# Tuning a nanobody against a Dorylaimia PDZ domain

The target was a PDZ domain-containing protein from Dorylaimia, possibly just one domain of it.

Target sequence: MSTTETVTVRMSRSDPSTIWGFRLHGGKEFSTPLVISKVTERSLSERAGLKEGDQVVSISGRSAASMFHKEAQEAIFACGDNVELVVQRY

Starting nanobody (VHH) sequence: QVQLVESGGGLVQAGGSLTLSCVASGRTDSINVMGWFRQAPGKEREFVAAIILSRGITNYADSVKGRFTISRDDAKNTVYLQMNSLKPEETAVYYCAADSNAFLWDNEGDVDYWGQGTQVTVSS

Predicted complex (target, then binder):
């Protein structure tokens, strides 16, 4: 039970062409949780404390529990230049 | 299940211009980002430019910013790289790249599909 940690990761960028620096894996259509499968070295995501293996719980207040993979990508686009990820870390 | 075919490479004088094209075929509805990498002799493949197909948002390597422009023609499943003010050090094989994740990238490890490459030679 207490071996997991909930982490809130907040990151901001100055314009849409800036790379966040993470990749998503999984989603409802694959019957697997949405997870951060890669964090690019020296990226905004790494500096904000996102880590490979983090399970995405919410995207800027939207529950990610039943999102399709493409839904999660669109939710991140809808955040614009300010993204808040709540993740569960083991 | 996605194939990328580059064209437009060739020999050009320093300061000249060249337009590369990349045509995607197959399961193109699964592609969300397209772009270009290049590999000069004896060097690692490096990022050049990318575009998010649904949004038109682009990014460029610092070395080409202001001189290269990536664009798309969704009606033809094609992206273009307009290269202006070419320098001899930009002699390389240019590879089209595509990816199913919809986030911009600048690293070859994030690419799902590669083209065969097209040679660009910039003479002094």

Every structure and binding outcome described here came from computation, not experiment. Numbering is sequential along each chain.

The target's site included a loop (Pro16 to Gly21), strand residues (Phe22, Arg23, Leu24 and Lys38) and a helix face (Lys70, Gln73, Glu74, Ile76 and Phe77). The nanobody's CDR3 lay between strand and helix, while CDR2 touched the helix and loop. Each round mutated the best nanobody so far, called the parent sequence.

## Round 1

Four CDR3 mutations came together: serine 100 to threonine, phenylalanine 103 to leucine, tryptophan 105 to methionine and aspartate 110 to phenylalanine. The variant showed poorer predicted binding and could not be placed reliably. Phe103 had rested against the target's Phe22, Gln73 and Ile76, and Asp110 had formed a salt bridge with its Lys38. Shrinking the first or neutralizing the second may have hurt.

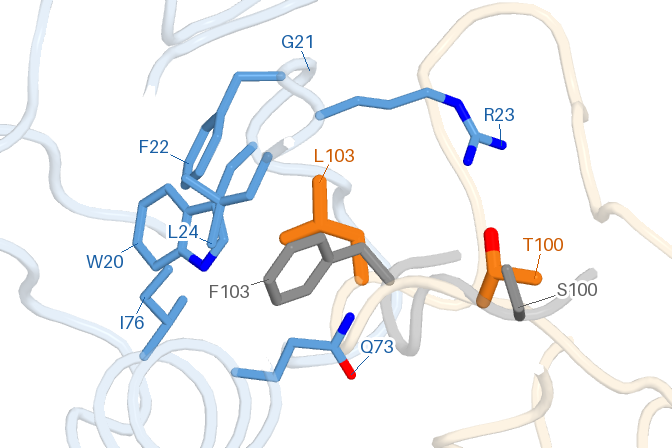
Phenylalanine 103 to leucine and serine 100 to threonine (old side chains gray, new orange), with target Phe22, Gln73 and Ile76 in blue. Dashes in these pictures mark polar contacts in a single prediction; some don't hold up in repeat predictions, and the text doesn't count them.

## Round 2

Where leucine 104 to alanine and asparagine 107 to arginine were made in CDR3, predicted affinity climbed. Leu104 had only grazed the target's Ile19, whereas Ala104 settled against its Phe22, perhaps because a small side chain let the loop approach the strand. Position 107 stayed peripheral, shifting from the target's Lys38 toward Thr40 and Glu41. Both mutations entered the parent sequence.

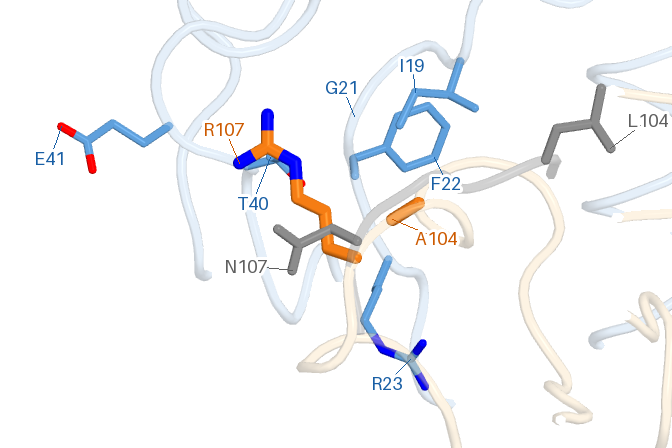
Leucine 104 to alanine and asparagine 107 to arginine near target Phe22, Thr40 and Glu41, with the old binder laid onto the new pose.

## Round 3

Asparagine 32 to isoleucine, in CDR1, appeared highly beneficial to predicted binding. Asn32 had touched the target's Lys70, and Ile32 reached Gln73 as well. The nanobody's Ser100 also gained a backbone hydrogen bond with target His69. Closer engagement of the helix may explain the gain, and the mutation was kept.

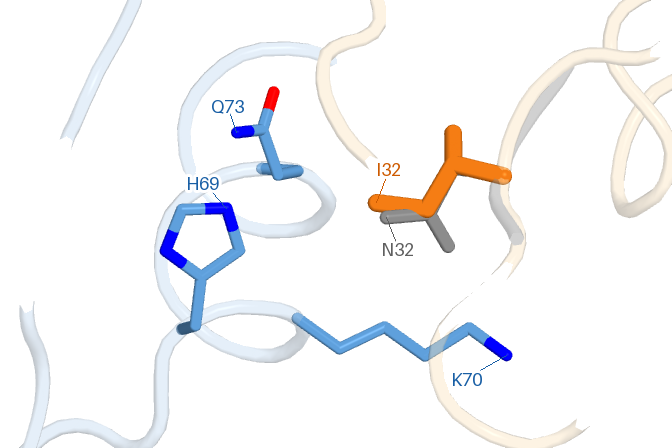
Asparagine 32 to isoleucine beside target His69, Lys70 and Gln73.

## Round 4

This round combined arginine 55 to leucine, serine 100 to isoleucine, asparagine 101 to serine and arginine 107 to lysine. Predicted binding strength shrank sharply, and no dependable pose emerged. Arg55, in CDR2, had paired with the target's Glu74, while Asn101 had hydrogen-bonded to its Leu24 backbone and Gln73. Leucine cannot form that salt bridge, and serine may be too short to link strand and helix.

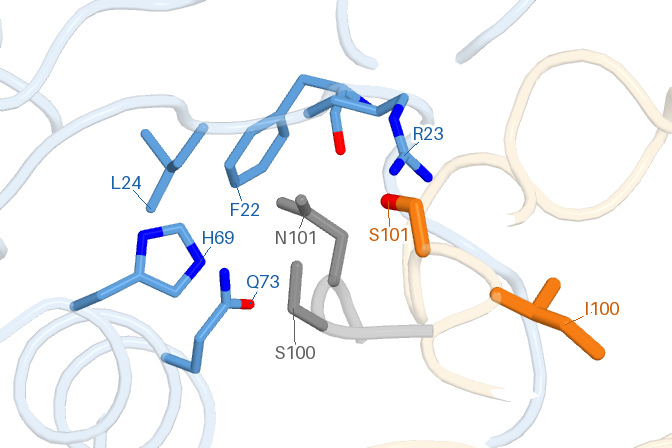
Asparagine 101 to serine and serine 100 to isoleucine near target Leu24, His69 and Gln73, with the variant laid onto the earlier pose.

## Round 5

The variant with aspartate 29 to tyrosine and asparagine 101 to leucine showed much poorer predicted binding, with an uncertain pose. Asp29, in CDR1, had made a backbone hydrogen bond with the target's Lys70. Leucine resembles asparagine in size but has no amide, so it may have left the target's Leu24 backbone without a partner.

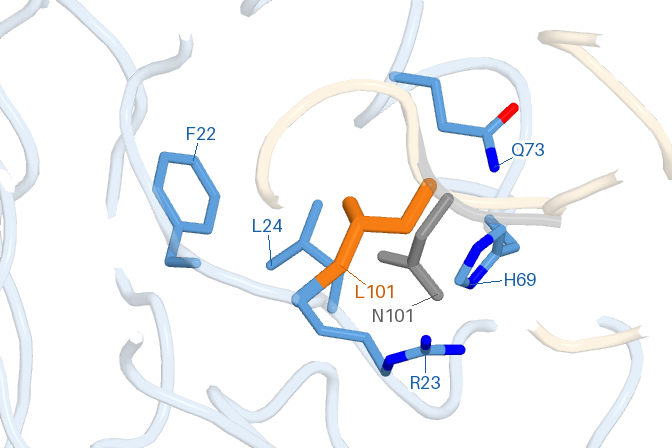
Asparagine 101 to leucine near target Arg23, Leu24 and Gln73.

## Round 6

With isoleucine 32 to threonine and aspartate 110 to threonine, predicted affinity fell steeply. Thr32 still touched the target's Lys70 and now hydrogen-bonded to Gln73, which lost its bond to the nanobody's Asn101. Thr110 kept the backbone bond with target Arg23 but gave up the Lys38 salt bridge. Removing an acid beside two basic residues was a plausible cause.

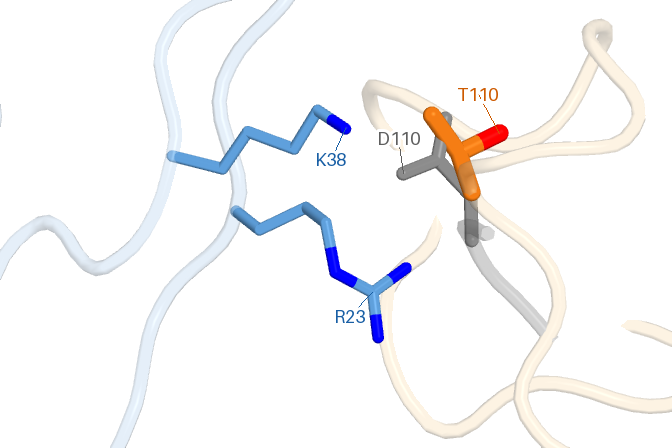
Aspartate 110 to threonine beside target Arg23 and Lys38.

## Round 7

Arginine 55 to tyrosine appeared detrimental to predicted binding. Tyr55 still lay against the target's Phe77, but the salt bridge with Glu74 disappeared, as did the bond between the nanobody's Asp29 and target Lys70. In this parent sequence, the ring apparently did not make up for those losses.

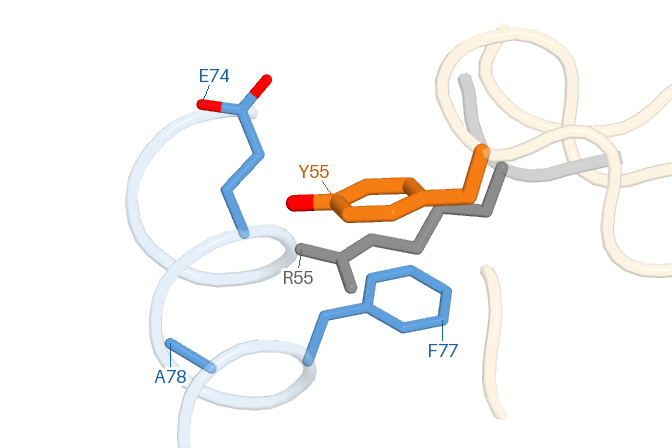
Arginine 55 to tyrosine beside target Glu74 and Phe77.

## Round 8

For the serine 100 to arginine variant, predicted binding strength shrank. Both residues made the same backbone hydrogen bond with the target's His69, so the contacts did not explain the decline.

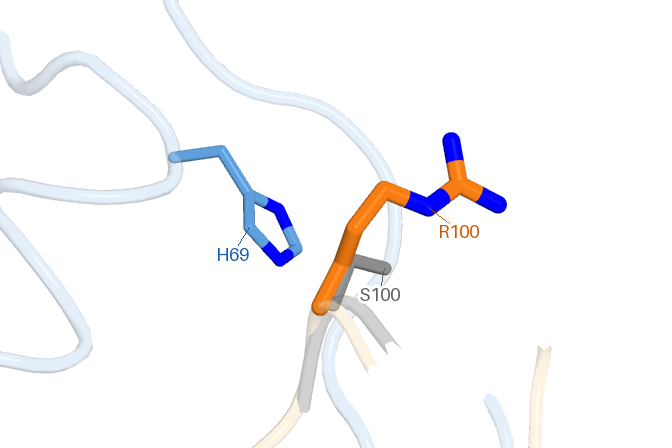
Serine 100 to arginine beside target His69.

## Round 9

Arginine 55 to tyrosine, serine 100 to lysine, asparagine 101 to glutamine and alanine 104 to threonine together showed far poorer predicted binding, and no trustworthy pose. Glutamine's extra carbon may have misplaced the amide that had reached the target's Leu24. Branched threonine may also have crowded target Gly21, Phe22 and Arg23, where Ala104 had nestled.

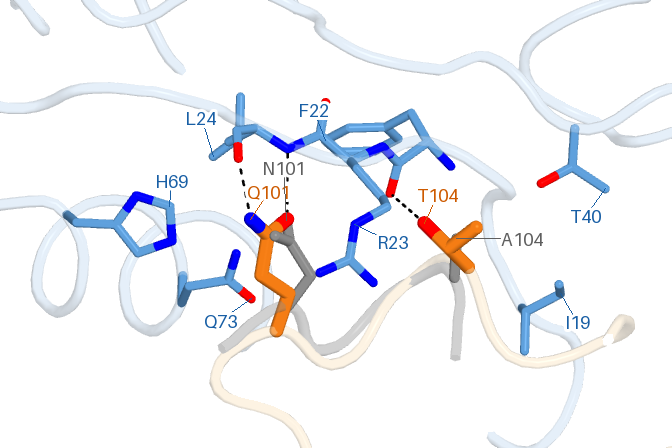
Asparagine 101 to glutamine and alanine 104 to threonine near target Phe22, Arg23 and Leu24.

## Round 10

Where isoleucine 57 to tyrosine, asparagine 59 to alanine, alanine 104 to aspartate and arginine 107 to tyrosine were made, predicted affinity slipped. Tyr57 in CDR2 leaned on the target's Phe77, while Ala59 and Tyr107 made no lasting contact. Asp104 gained a salt bridge with target Arg23 but left Gly21 and Phe22. The nanobody's Phe103 also lost its backbone bond with Phe22, suggesting that CDR3 had been nudged off the strand.

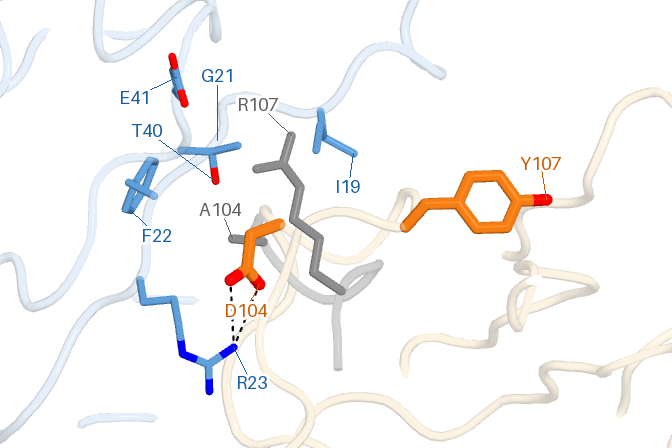
Alanine 104 to aspartate and arginine 107 to tyrosine near target Phe22, Arg23 and Thr40.

## Round 11

Arginine 55 to glutamate with alanine 104 to tryptophan appeared detrimental to predicted binding. Glu55 replaced the salt bridge with a like charge near the target's Glu74, which also lost a hydrogen bond from the nanobody's Ser54. Trp104 reached target Lys38 but left Gly21, and neighboring Trp105 came away from target Ile19. Either repulsion or bulk could have been responsible.

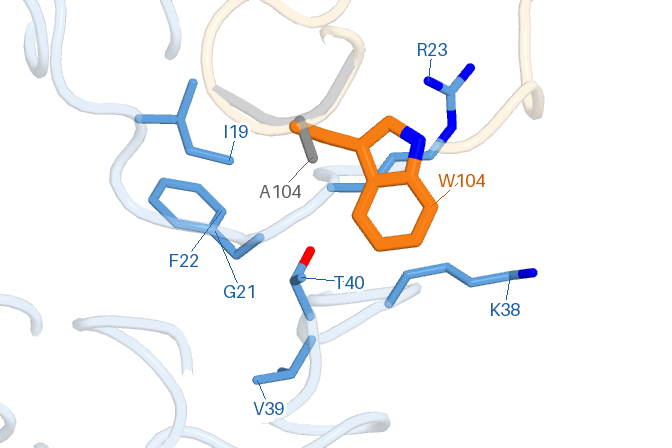
Alanine 104 to tryptophan near target Gly21, Phe22, Arg23 and Lys38.

## Round 12

For the isoleucine 31 to valine variant, predicted binding strength persisted at about the same level. Both CDR1 side chains merely brushed the target's Lys70, so one carbon fewer probably mattered little. The parent sequence kept isoleucine.

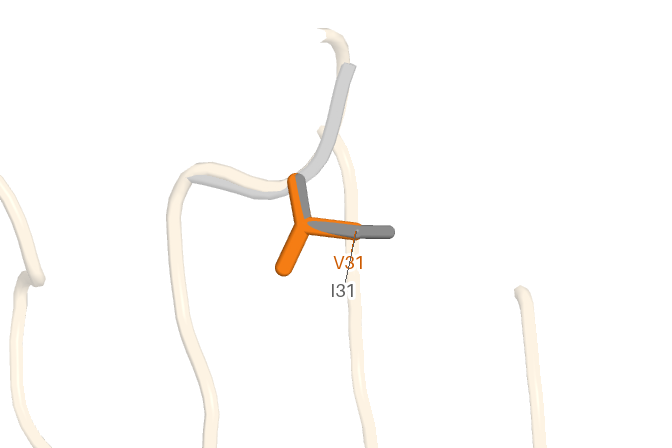
Isoleucine 31 to valine, with no target residue close enough to draw.

## Round 13

The variant with arginine 55 to proline and alanine 104 to glutamate showed much poorer predicted binding. Glu104 added a salt bridge with the target's Lys38 and a hydrogen bond with Thr40. However, target Glu74 lost both Arg55 and Ser54 as partners, and the nanobody's Trp105 left target Ile19. Proline may have distorted CDR2, outweighing the new contacts.

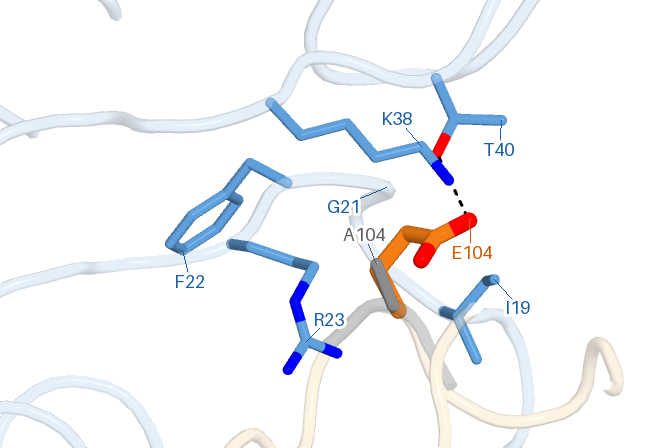
Alanine 104 to glutamate near target Arg23, Lys38 and Thr40.

## Round 14

With aspartate 29 to glycine, serine 100 to threonine, phenylalanine 103 to tyrosine and aspartate 110 to serine, predicted affinity dropped sharply and the pose became unreliable. Phe103 had filled a largely hydrophobic pocket formed by the target's Trp20, Phe22, Gln73, Ile76 and Phe77. An added hydroxyl may fit poorly there, though the acid facing target Lys38 was removed too.

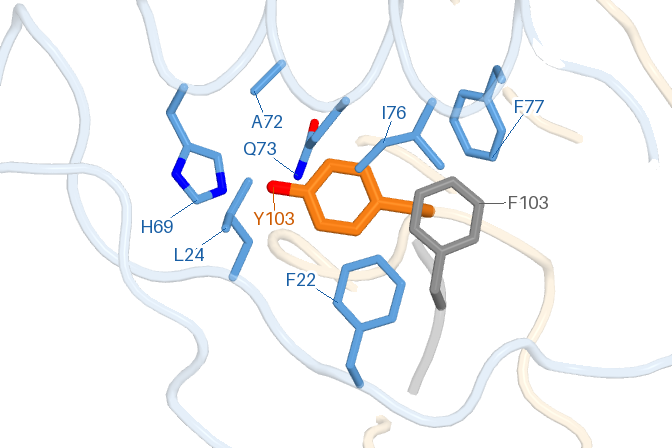
Phenylalanine 103 to tyrosine among target Phe22, Gln73, Ile76 and Phe77.

## Round 15

Isoleucine 32 to serine with tryptophan 105 to tyrosine appeared beneficial to predicted binding. Ser32 traded packing on the helix for a hydrogen bond with the target's Gln73, while Tyr105 preserved the contact with Ile19. Elsewhere, the nanobody's Ile31 bonded to target Lys70 and its Ile57 met target Pro16 and Ser17, although Ser100 and Asn101 each lost a hydrogen bond. The smaller side chains may have let the nanobody reseat itself. Both were carried forward.

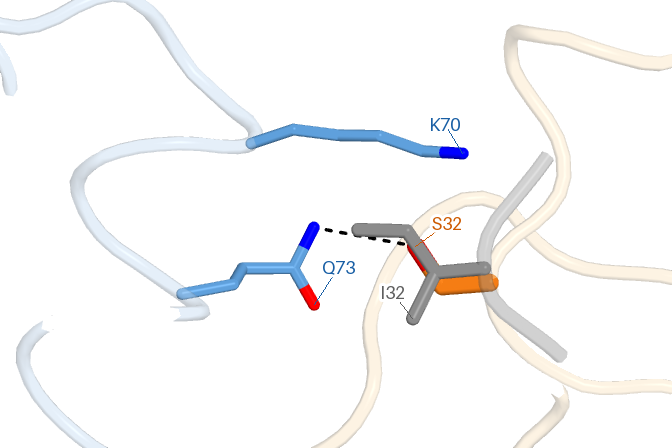
Isoleucine 32 to serine beside target Lys70 and Gln73.

## Round 16

For the variant with arginine 55 to tyrosine and tyrosine 105 to tryptophan, predicted binding strength shrank greatly. Either ring at position 105 touched the target's Ile19. The clearer change was in CDR2, where Tyr55 and Ser54 no longer bonded to target Glu74 and Ile57 moved from target Pro16 to Phe77. That shift may have contributed.

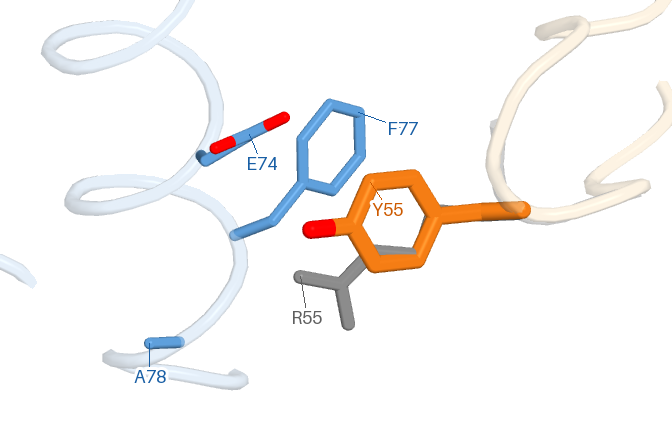
Arginine 55 to tyrosine near target Glu74, Phe77 and Ala78.

## Round 17

Arginine 55 to tyrosine, aspartate 99 to threonine, serine 100 to arginine and alanine 102 to proline together showed better predicted binding, and all were kept. Tyr55 and Thr99 gave up salt bridges with the target's Glu74 and Arg23, respectively, and Arg100 put a like charge near Arg23. In return, Pro102 pressed against target Gln73 and Phe77, Asn101 bonded to the target's Phe22 backbone, and Arg107 engaged target Thr40 and Glu41.

Proline may have stiffened CDR3 in a favorable shape, but it was never tested alone. Tyr55 and Arg100 had each lowered predicted binding singly, so they were either tolerated as passengers or helped by their new context.

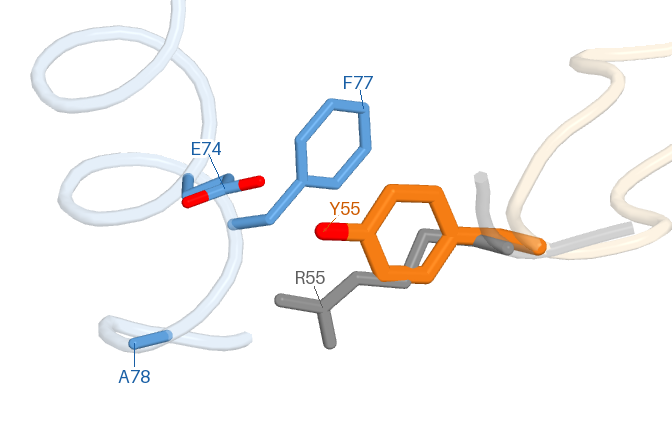
Arginine 55 to tyrosine next to target Glu74 and Phe77.

## What the predictions favor

Round 17 gave the best design, with a confidently modelled interface and far stronger predicted binding than the start. It carried Ser32, Tyr55, Thr99, Arg100, Pro102, Ala104, Tyr105 and Arg107.

Final sequence: QVQLVESGGGLVQAGGSLTLSCVASGRTDSISVMGWFRQAPGKEREFVAAIILSYGITNYADSVKGRFTISRDDAKNTVYLQMNSLKPEETAVYYCAATRNPFAYDREGDVDYWGQGTQVTVSS

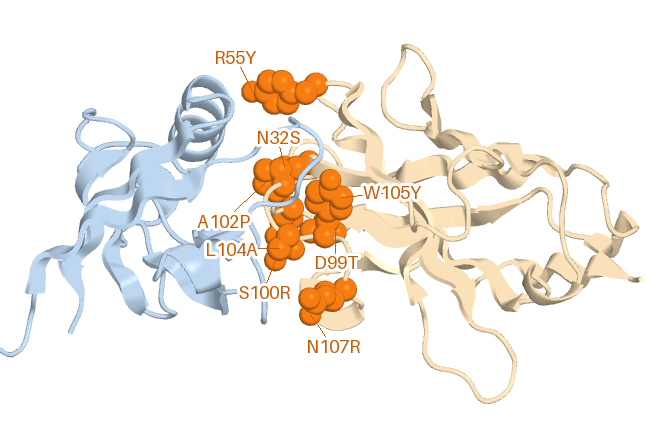
The final complex, with the target pale blue, the binder pale orange and side chains that differ from the start as orange spheres.

The predictions favored a CDR3 held close to the target's strand. At its center were Phe103, filling the hydrophobic pocket and pairing its backbone with target Gly21 and Phe22, and Asn101, whose short amide suited the strand's backbone. Every variant replacing either lacked a reliable pose, although all carried other mutations. Small alanine was preferred at 104, with an aromatic ring at 105 against target Ile19. Variants replacing Asp110 also lost ground, and the final design's Asp112 paired with target Arg23, suggesting that acids suit this basic patch.

Along the helix, the predictions favored covering target Phe77 with nonpolar surfaces, here Ile52, Tyr55 and Pro102. Position 32 did well with isoleucine or, alongside Tyr105, serine, both of which reached target Gln73. Arginine was the safer choice at 55 except in the final combination. The changes to avoid were altering Asn101 or Phe103, neutralizing Asp110, and putting a bulky or acidic side chain at 104, even one that offered a new salt bridge.